Designing a minibinder against a DUF2442 protein

The target is a DUF2442 domain-containing protein from Bacteroidales, possibly just one domain of it.

Target sequence: MMKLIWVTDAKVCNGYELLVTFNDGCRNIFDCRILLEGGNALYEPLQDAKAFKEIALDGWTVTWKDGTIDVAPEFLYEKGIPVE

Starting binder, 94 residues: NNFDPREYVRRRLSRMMRNVVKMKMFVKEGKMSEEVAEEEFEIESKMLLDVVEQAGMSSEEAIEILEEVKEEKKEEFPEEIVEEVYEEIKEVLQ

Co-folded model of the target and the binder:
Amino acid sequence: MMKLIWVTDAKVCNGYELLVTFNDGCRNIFDCRILLEGGNALYEPLQDAKAFKEIALDGWTVTWKDGTIDVAPEFLYEKGIPVE
Amino acid sequence: NNFDPREYVRRRLSRMMRNVVKMKMFVKEGKMSEEVAEEEFEIESKMLLDVVEQAGMSSEEAIEILEEVKEEKKEEFPEEIVEEVYEEIKEVLQ
Repeated sequence: MMKLIWVTDAKVCNGYELLVTFNDGCRNIFDCRILLEGGNALYEPLQDAKAFKEIALDGWTVTWKDGTIDVAPEFLYEKGIPVE
Repeated sequence: NNFDPREYVRRRLSRMMRNVVKMKMFVKEGKMSEEVAEEEFEIESKMLLDVVEQAGMSSEEAIEILEEVKEEKKEEFPEEIVEEVYEEIKEVLQ
């Protein structure tokens, strides 16, 4: 059985990047410009850099705007770049 | 461990329904292309199936959770769109 993945910590860095730590201890850098440049209107409010920096953790993943915008933890895990 | 498998799947379905409902509304308003919305739904569907499998959950149990989520989302979004999205996600799970 593969394990379920969730976010345990996150920080905004380098403009639109997130440093994300997962429940298995792995850490990824995720470039959120992938979300912002894809034509998905769900993420449009994050085009404002101030809004992008105001992240929160809901115990499962990274959220914005009081939990109304988020990114799947699996997406952060699969599309992020591992750091040591 | 903060998550049992049922709660994890519930959070995933709640997120997916909210996002797909919003995308349908954005497409109707001309704020998002149908092509992008379809691509995003495909991505979400693949992730959902992976999560349901990893949770060790039957499709019947996942559909029961989807029913609960549907009723919650009708309090936030137009019922017609929520029902349409429910049927689309249910088809993915079957």

The target's site combines hydrophobic side chains (Leu4, Trp6, Trp60, Ala72, Phe75) with acidic ones (Asp58, Asp70, Glu74, Glu78), and includes a patch formed by Asn40, Ala41 and Leu42. The binder meets it with two helices and nearby loops. All structures here are model-generated, and effects on binding are predicted from them rather than measured. Each trial alters the best design so far, called the template, and is compared with it.

Trial 1. R12K and M47Y improve predicted binding. On the binder's first helix, Lys12 keeps the salt bridge to target Glu74 and adds packing against Trp60. On the second, methionine reached only target Ala72, whereas Tyr47 also covers Glu74, Phe75 and Glu78, hydrogen-bonding to the last. A ring tipped with a hydroxyl plausibly suits this partly greasy, partly acidic surface. Both changes enter the template.

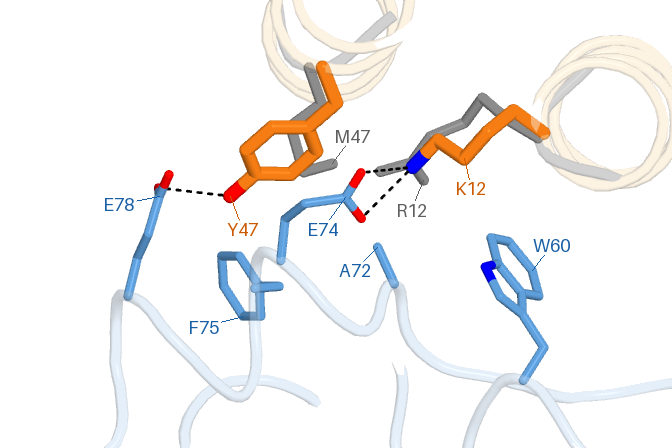
M47Y and R12K near target Trp60, Glu74, Phe75 and Glu78, with old side chains gray, new ones orange and target residues blue. These views use one predicted model apiece and draw its polar contacts as dashes; the description keeps to bonds found in a majority of the models.

Trial 2. With V36Y and Y47W, the design ranks lower. Binder Tyr36, on the second helix, touches target Asn40 as valine did, but binder Met32 loses that patch. Trp47 retains most of tyrosine's packing but lets go of target Glu78. Either loss could matter.

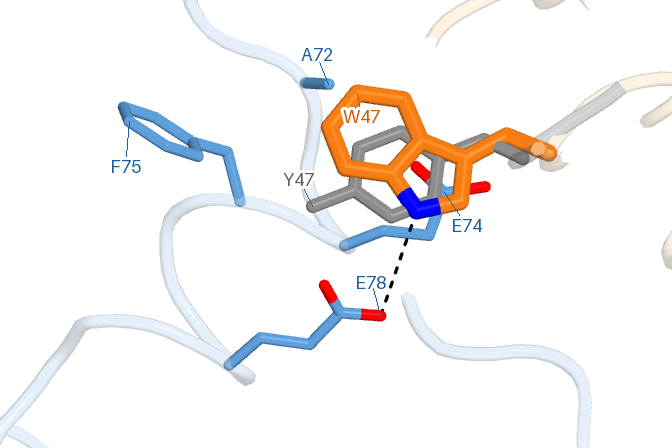
Y47W beside target Ala72, Glu74, Phe75 and Glu78.

Trial 3. F3L and R18K leave predicted binding essentially unchanged. Leu3, in the binder's opening loop, still rests against target Trp6 and Trp60. First-helix Lys18 preserves the bonds to target Asp70 and the Gly67 backbone, so similar chemistry seems sufficient. Neither change is kept.

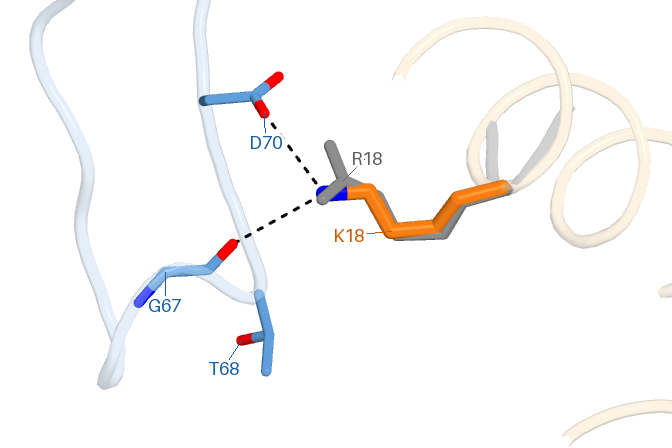
R18K with target Gly67, Thr68 and Asp70.

Trial 4. F3M and M32F make the design far less likely to bind, by the model. Binder Met3 retains both target tryptophans, but loop residue Phe32 only grazes target Ala41, and binder Val36 and Glu40 lose target Asn40. A rigid ring may fit this patch less well than flexible methionine.

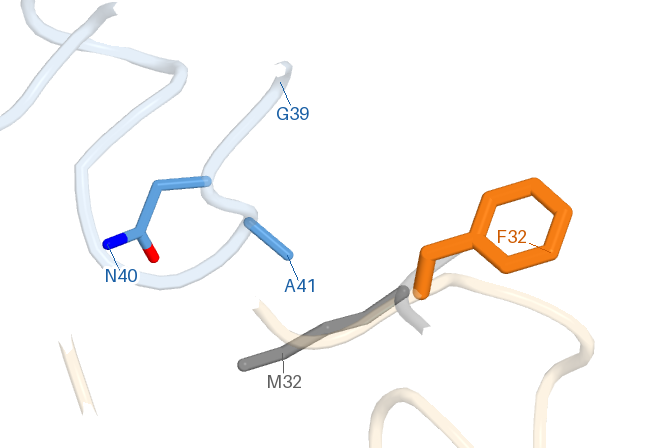
M32F near target Gly39, Asn40 and Ala41.

Trial 5. M32I and Y47M greatly reduce predicted binding. Binder Ile32 holds target Ala41 but not Asn40, while Met47 reaches only target Ala72. Thinner packing in two regions probably contributes.

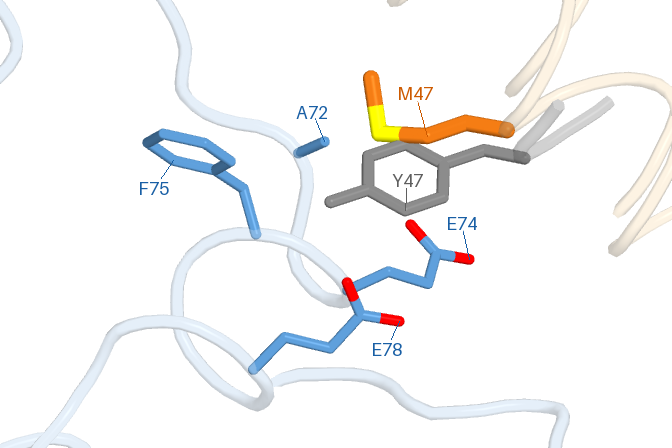
Y47M with target Ala72, Glu74, Phe75 and Glu78.

Trial 6. F26A with Y47R ranks lower. First-helix Phe26 lay against target Ala41 and Leu42, a surface alanine scarcely reaches. Binder Arg47 forms a salt bridge with target Glu78 but leaves Ala72. The new charge pair apparently cannot repay the lost packing.

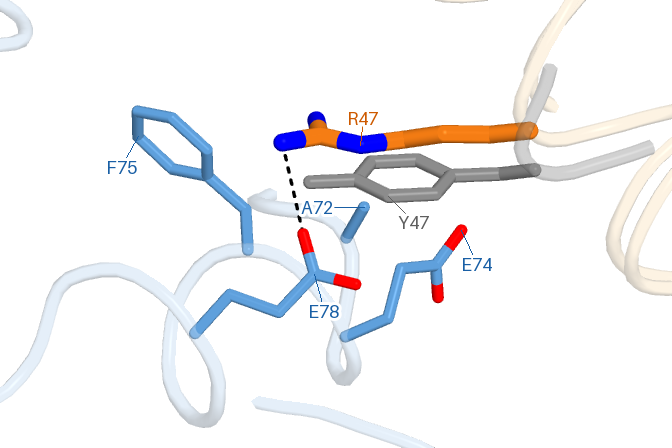
Y47R near target Ala72, Glu74, Phe75 and Glu78.

Trial 7. After R15K and Y47F, predicted binding is about the same, and the template stands. First-helix Lys15 pairs with target Asp58 as well as Asp70, but leaves Ala72. Binder Phe47 keeps tyrosine's partners except target Glu78, suggesting that this hydrogen bond is dispensable.

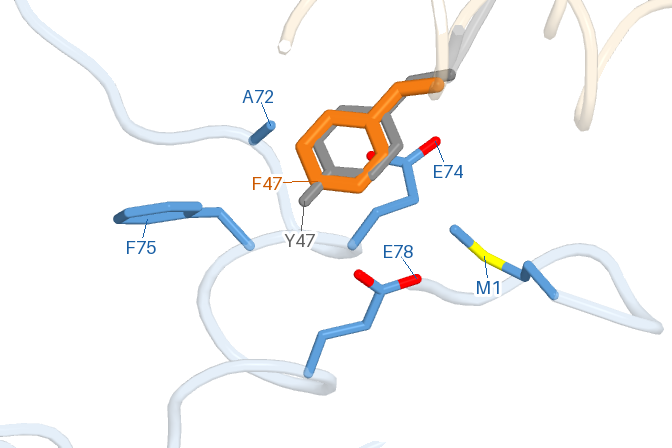
Y47F among target Met1, Ala72, Glu74, Phe75 and Glu78.

Trial 8. N19T and E40Q reduce predicted binding. First-helix Thr19 still touches target Leu42, and second-helix Gln40 trades packing on target Asn40 for a hydrogen bond and contact with Leu42. The cost may lie elsewhere, since binder Tyr8, Arg18 and Lys22 all lose interactions.

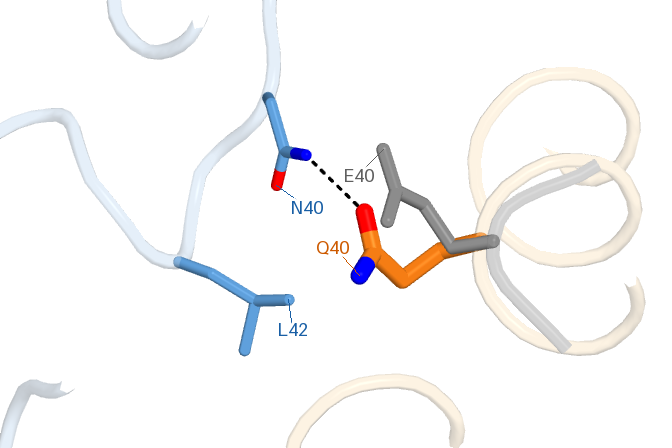
E40Q beside target Asn40 and Leu42.

Trial 9. R11L and Y47S rank about level with the template and are not kept. First-helix Leu11 stays against target Trp60 but cannot bond to the Asp58 backbone. Binder Ser47 touches and hydrogen-bonds to target Glu74 alone. A new salt bridge from binder Arg15 to target Asp58 may compensate, but the contacts do not clearly explain why losing the ring is tolerated.

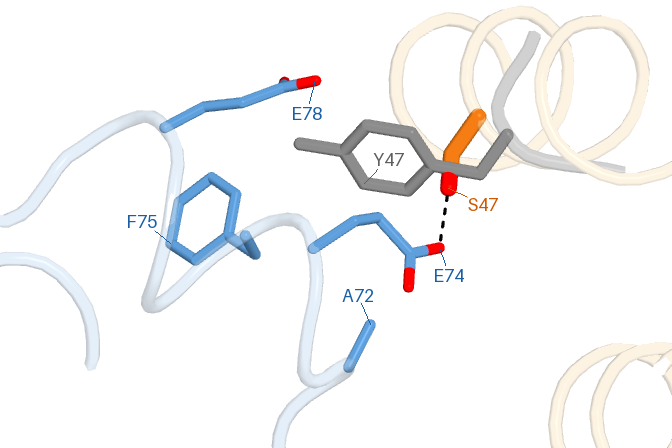
Y47S with target Ala72, Glu74, Phe75 and Glu78.

Trial 10. F26M and Y47S sharply reduce predicted binding. Binder Met26 retains target Ala41 and Leu42, but this time Ser47 finds no lasting partner. Compared with trial 9, this suggests that the change accompanying serine matters considerably.

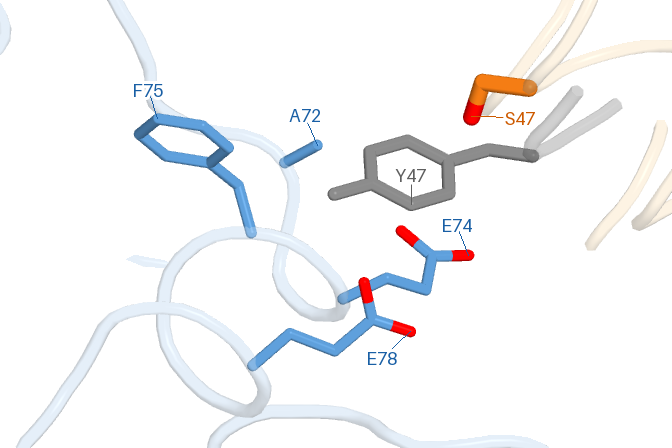
Y47S near target Ala72, Glu74, Phe75 and Glu78.

Trial 11. With F26L and Y47E, the model finds binding less likely. Binder Leu26 keeps phenylalanine's partners. Glu47 gives up the ring's packing and puts a negative charge near target Glu74, which probably repels it.

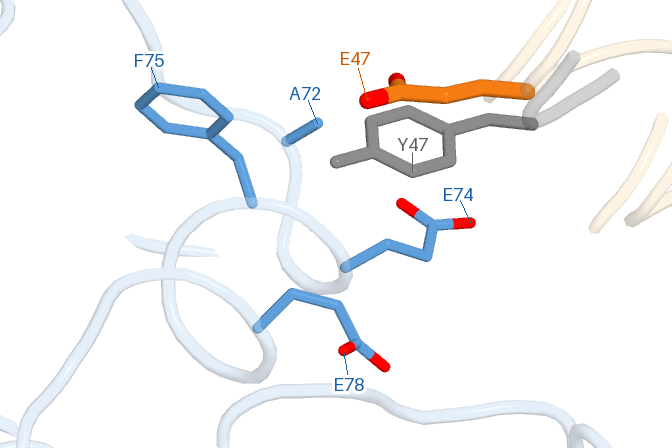
Y47E beside target Ala72, Glu74, Phe75 and Glu78.

Trial 12. R11G and M32F rank far lower. Lacking a side chain, binder Gly11 loses target Asp58 and Trp60, and it may also loosen the helix. Binder Phe32 touches target Asn40 but not Ala41, again covering less than methionine.

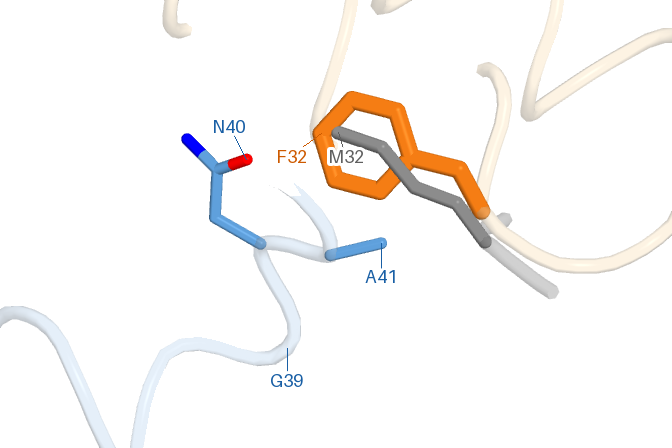
M32F with target Gly39, Asn40 and Ala41.

Trial 13. Under R15N and M32L, predicted binding is reduced. Short, neutral Asn15 replaces the salt bridge to target Asp70 with a hydrogen bond and no longer reaches Trp60 or Ala72. Binder Leu32 loses target Ala41. Both changes shed nonpolar contact, a plausible cause.

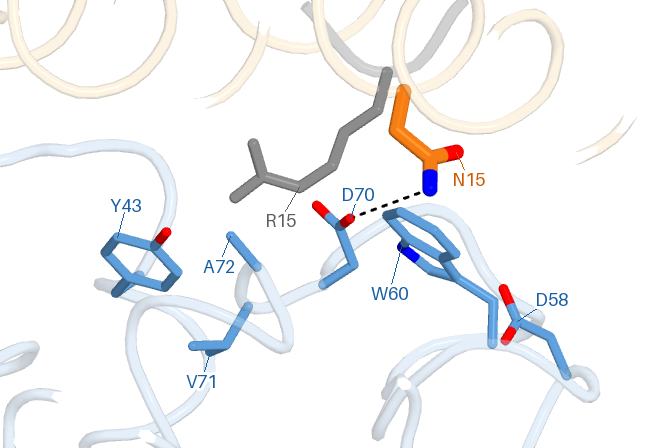
R15N near target Asp58, Trp60, Asp70 and Ala72.

Trial 14. V36Q plus E40Q ranks lower. The binder's new glutamines hydrogen-bond to the target's Gly38 backbone and Asn40, respectively, but binder Met32 comes away from target Asn40 and Ala41. Surface hydrogen bonds compete with water and may be worth less than that packing.

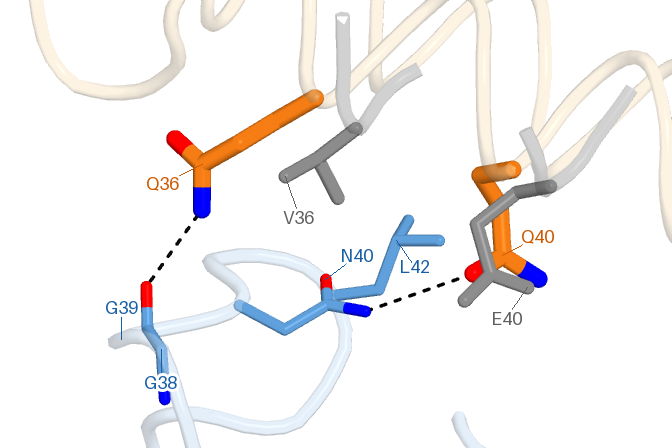
V36Q and E40Q with target Gly38, Gly39, Asn40 and Leu42.

Trial 15. R11K and D50N make the design more likely to bind, by the model. Binder Lys11 stays on target Trp60 while releasing the Asp58 backbone. On the second helix, Asp50 had no stable partner, whereas Asn50 packs against target Met2 and bonds to its backbone. An amide can donate a hydrogen bond, and dropping a negative charge may suit this acidic site, though neither change is tested alone. Both join the template.

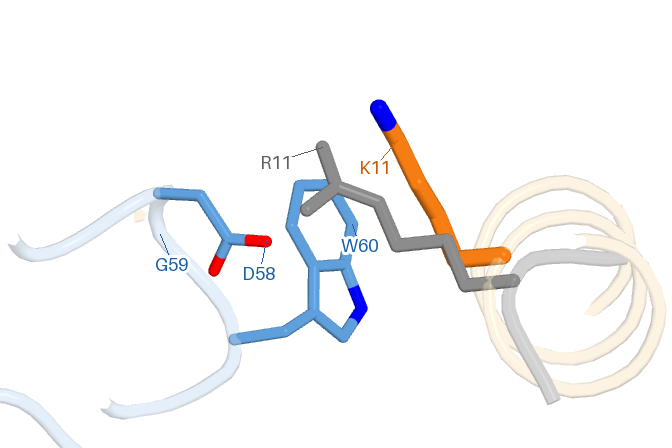
R11K beside target Asp58, Gly59 and Trp60.

Trial 16. K12R and Y47M, which undo trial 1, reduce predicted binding. Binder Arg12 keeps the salt bridge to target Glu74 and adds contact with Trp60, while Met47 loses target Phe75 and Glu78. The contacts point toward the missing ring, without isolating it.

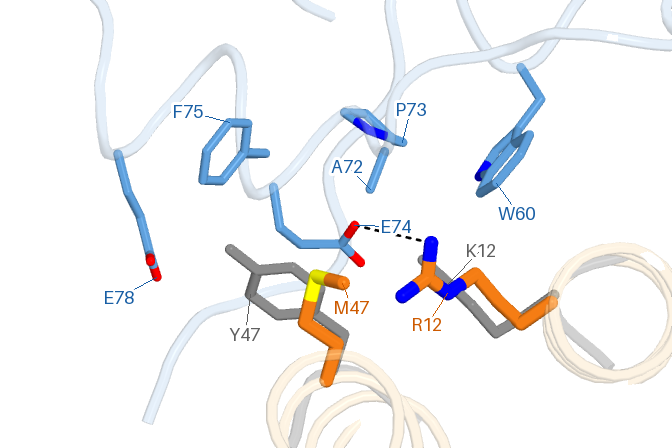
Y47M and K12R near target Trp60, Glu74, Phe75 and Glu78.

Trial 17. Y8I and K12D leave predicted binding roughly unchanged, so the template stays. First-helix Ile8 keeps target Trp60 but loses Leu4, Trp6 and the bond to the Ile5 backbone. Binder Asp12 forfeits the salt bridge to target Glu74. Gains at binder positions 11, 15 and 18 may offset this, but the tolerance is largely unexplained.

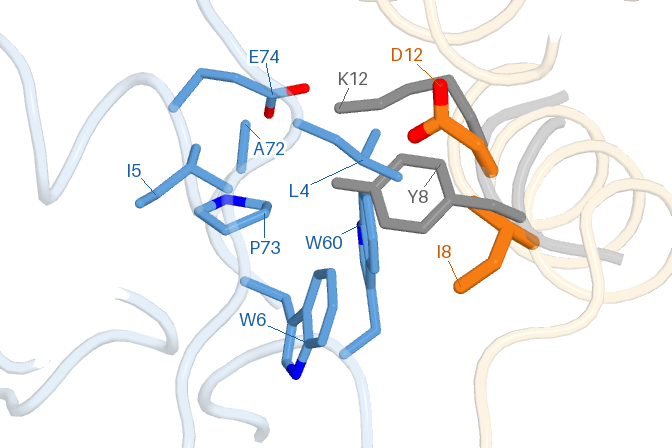
Y8I and K12D with target Leu4, Ile5, Trp6, Trp60 and Glu74.

Trial 18. F26I with Y47Q ranks much lower. Binder Ile26 loses target Leu42, Gln47 merely brushes the surface tyrosine covered, and binder Asn50 loses its hydrogen bond to target Met2. Removing both rings probably costs too much packing.

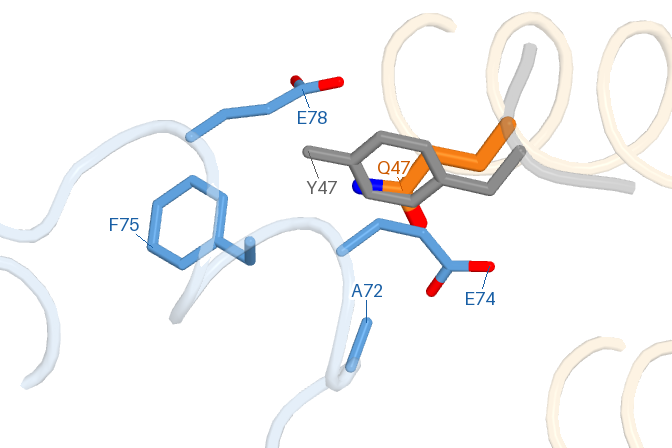
Y47Q beside target Ala72, Glu74, Phe75 and Glu78.

Trial 19. With R15F and R18K, predicted binding is improved. Binder Phe15 gives up salt bridges to target Asp58 and Asp70 and lies across Trp60, Asp70, Val71 and Ala72. Both acids still have partners, as binder Lys11 takes Asp58 and Lys18 holds Asp70. Since R18K was part of a neutral pair in trial 3, the ring seems the likelier contributor. Both changes are kept.

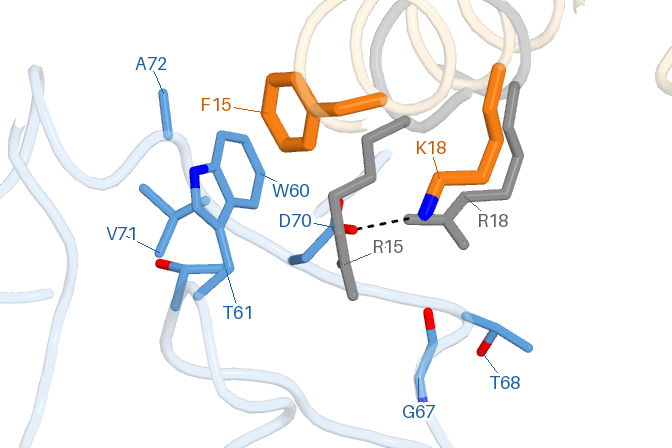
R15F and R18K near target Trp60, Gly67, Asp70, Val71 and Ala72.

The design from trial 19 is the best overall. Carrying R11K, R12K, R15F, R18K, M47Y and D50N, it ranks far above the start, and its interface is predicted with confidence.

Final binder: NNFDPREYVRKKLSFMMKNVVKMKMFVKEGKMSEEVAEEEFEIESKYLLNVVEQAGMSSEEAIEILEEVKEEKKEEFPEEIVEEVYEEIKEVLQ

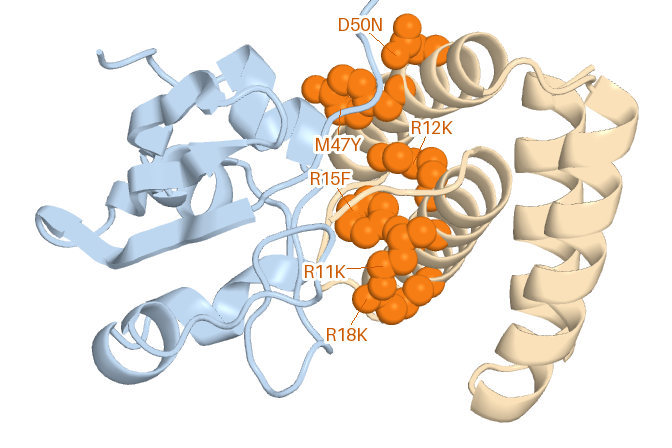
The final complex, with the target pale blue, the binder pale orange and side chains that differ from the start as orange spheres.

Because the changes came in pairs, individual preferences remain inferences. The predictions favor aromatic rings at binder position 15, against target Trp60 and Val71, and at 47, against target Ala72, Glu74 and Phe75. Tyrosine or phenylalanine appears to suit 47 best, although serine is tolerated in one pairing. They also favor keeping binder Phe26 and Met32 on the target's Asn40 to Leu42 patch, since every pair replacing either ranks lower.

Around this packing, the favored design has lysines at 11, 12 and 18 facing target acids, and a neutral amide at 50 for the target's Met2 backbone. Binder positions 3, 8 and 12 show some tolerance. The predictions argue against an acid at 47, glycine at 11, a short polar side chain at 15, and trading the packing around target Asn40 for new hydrogen bonds.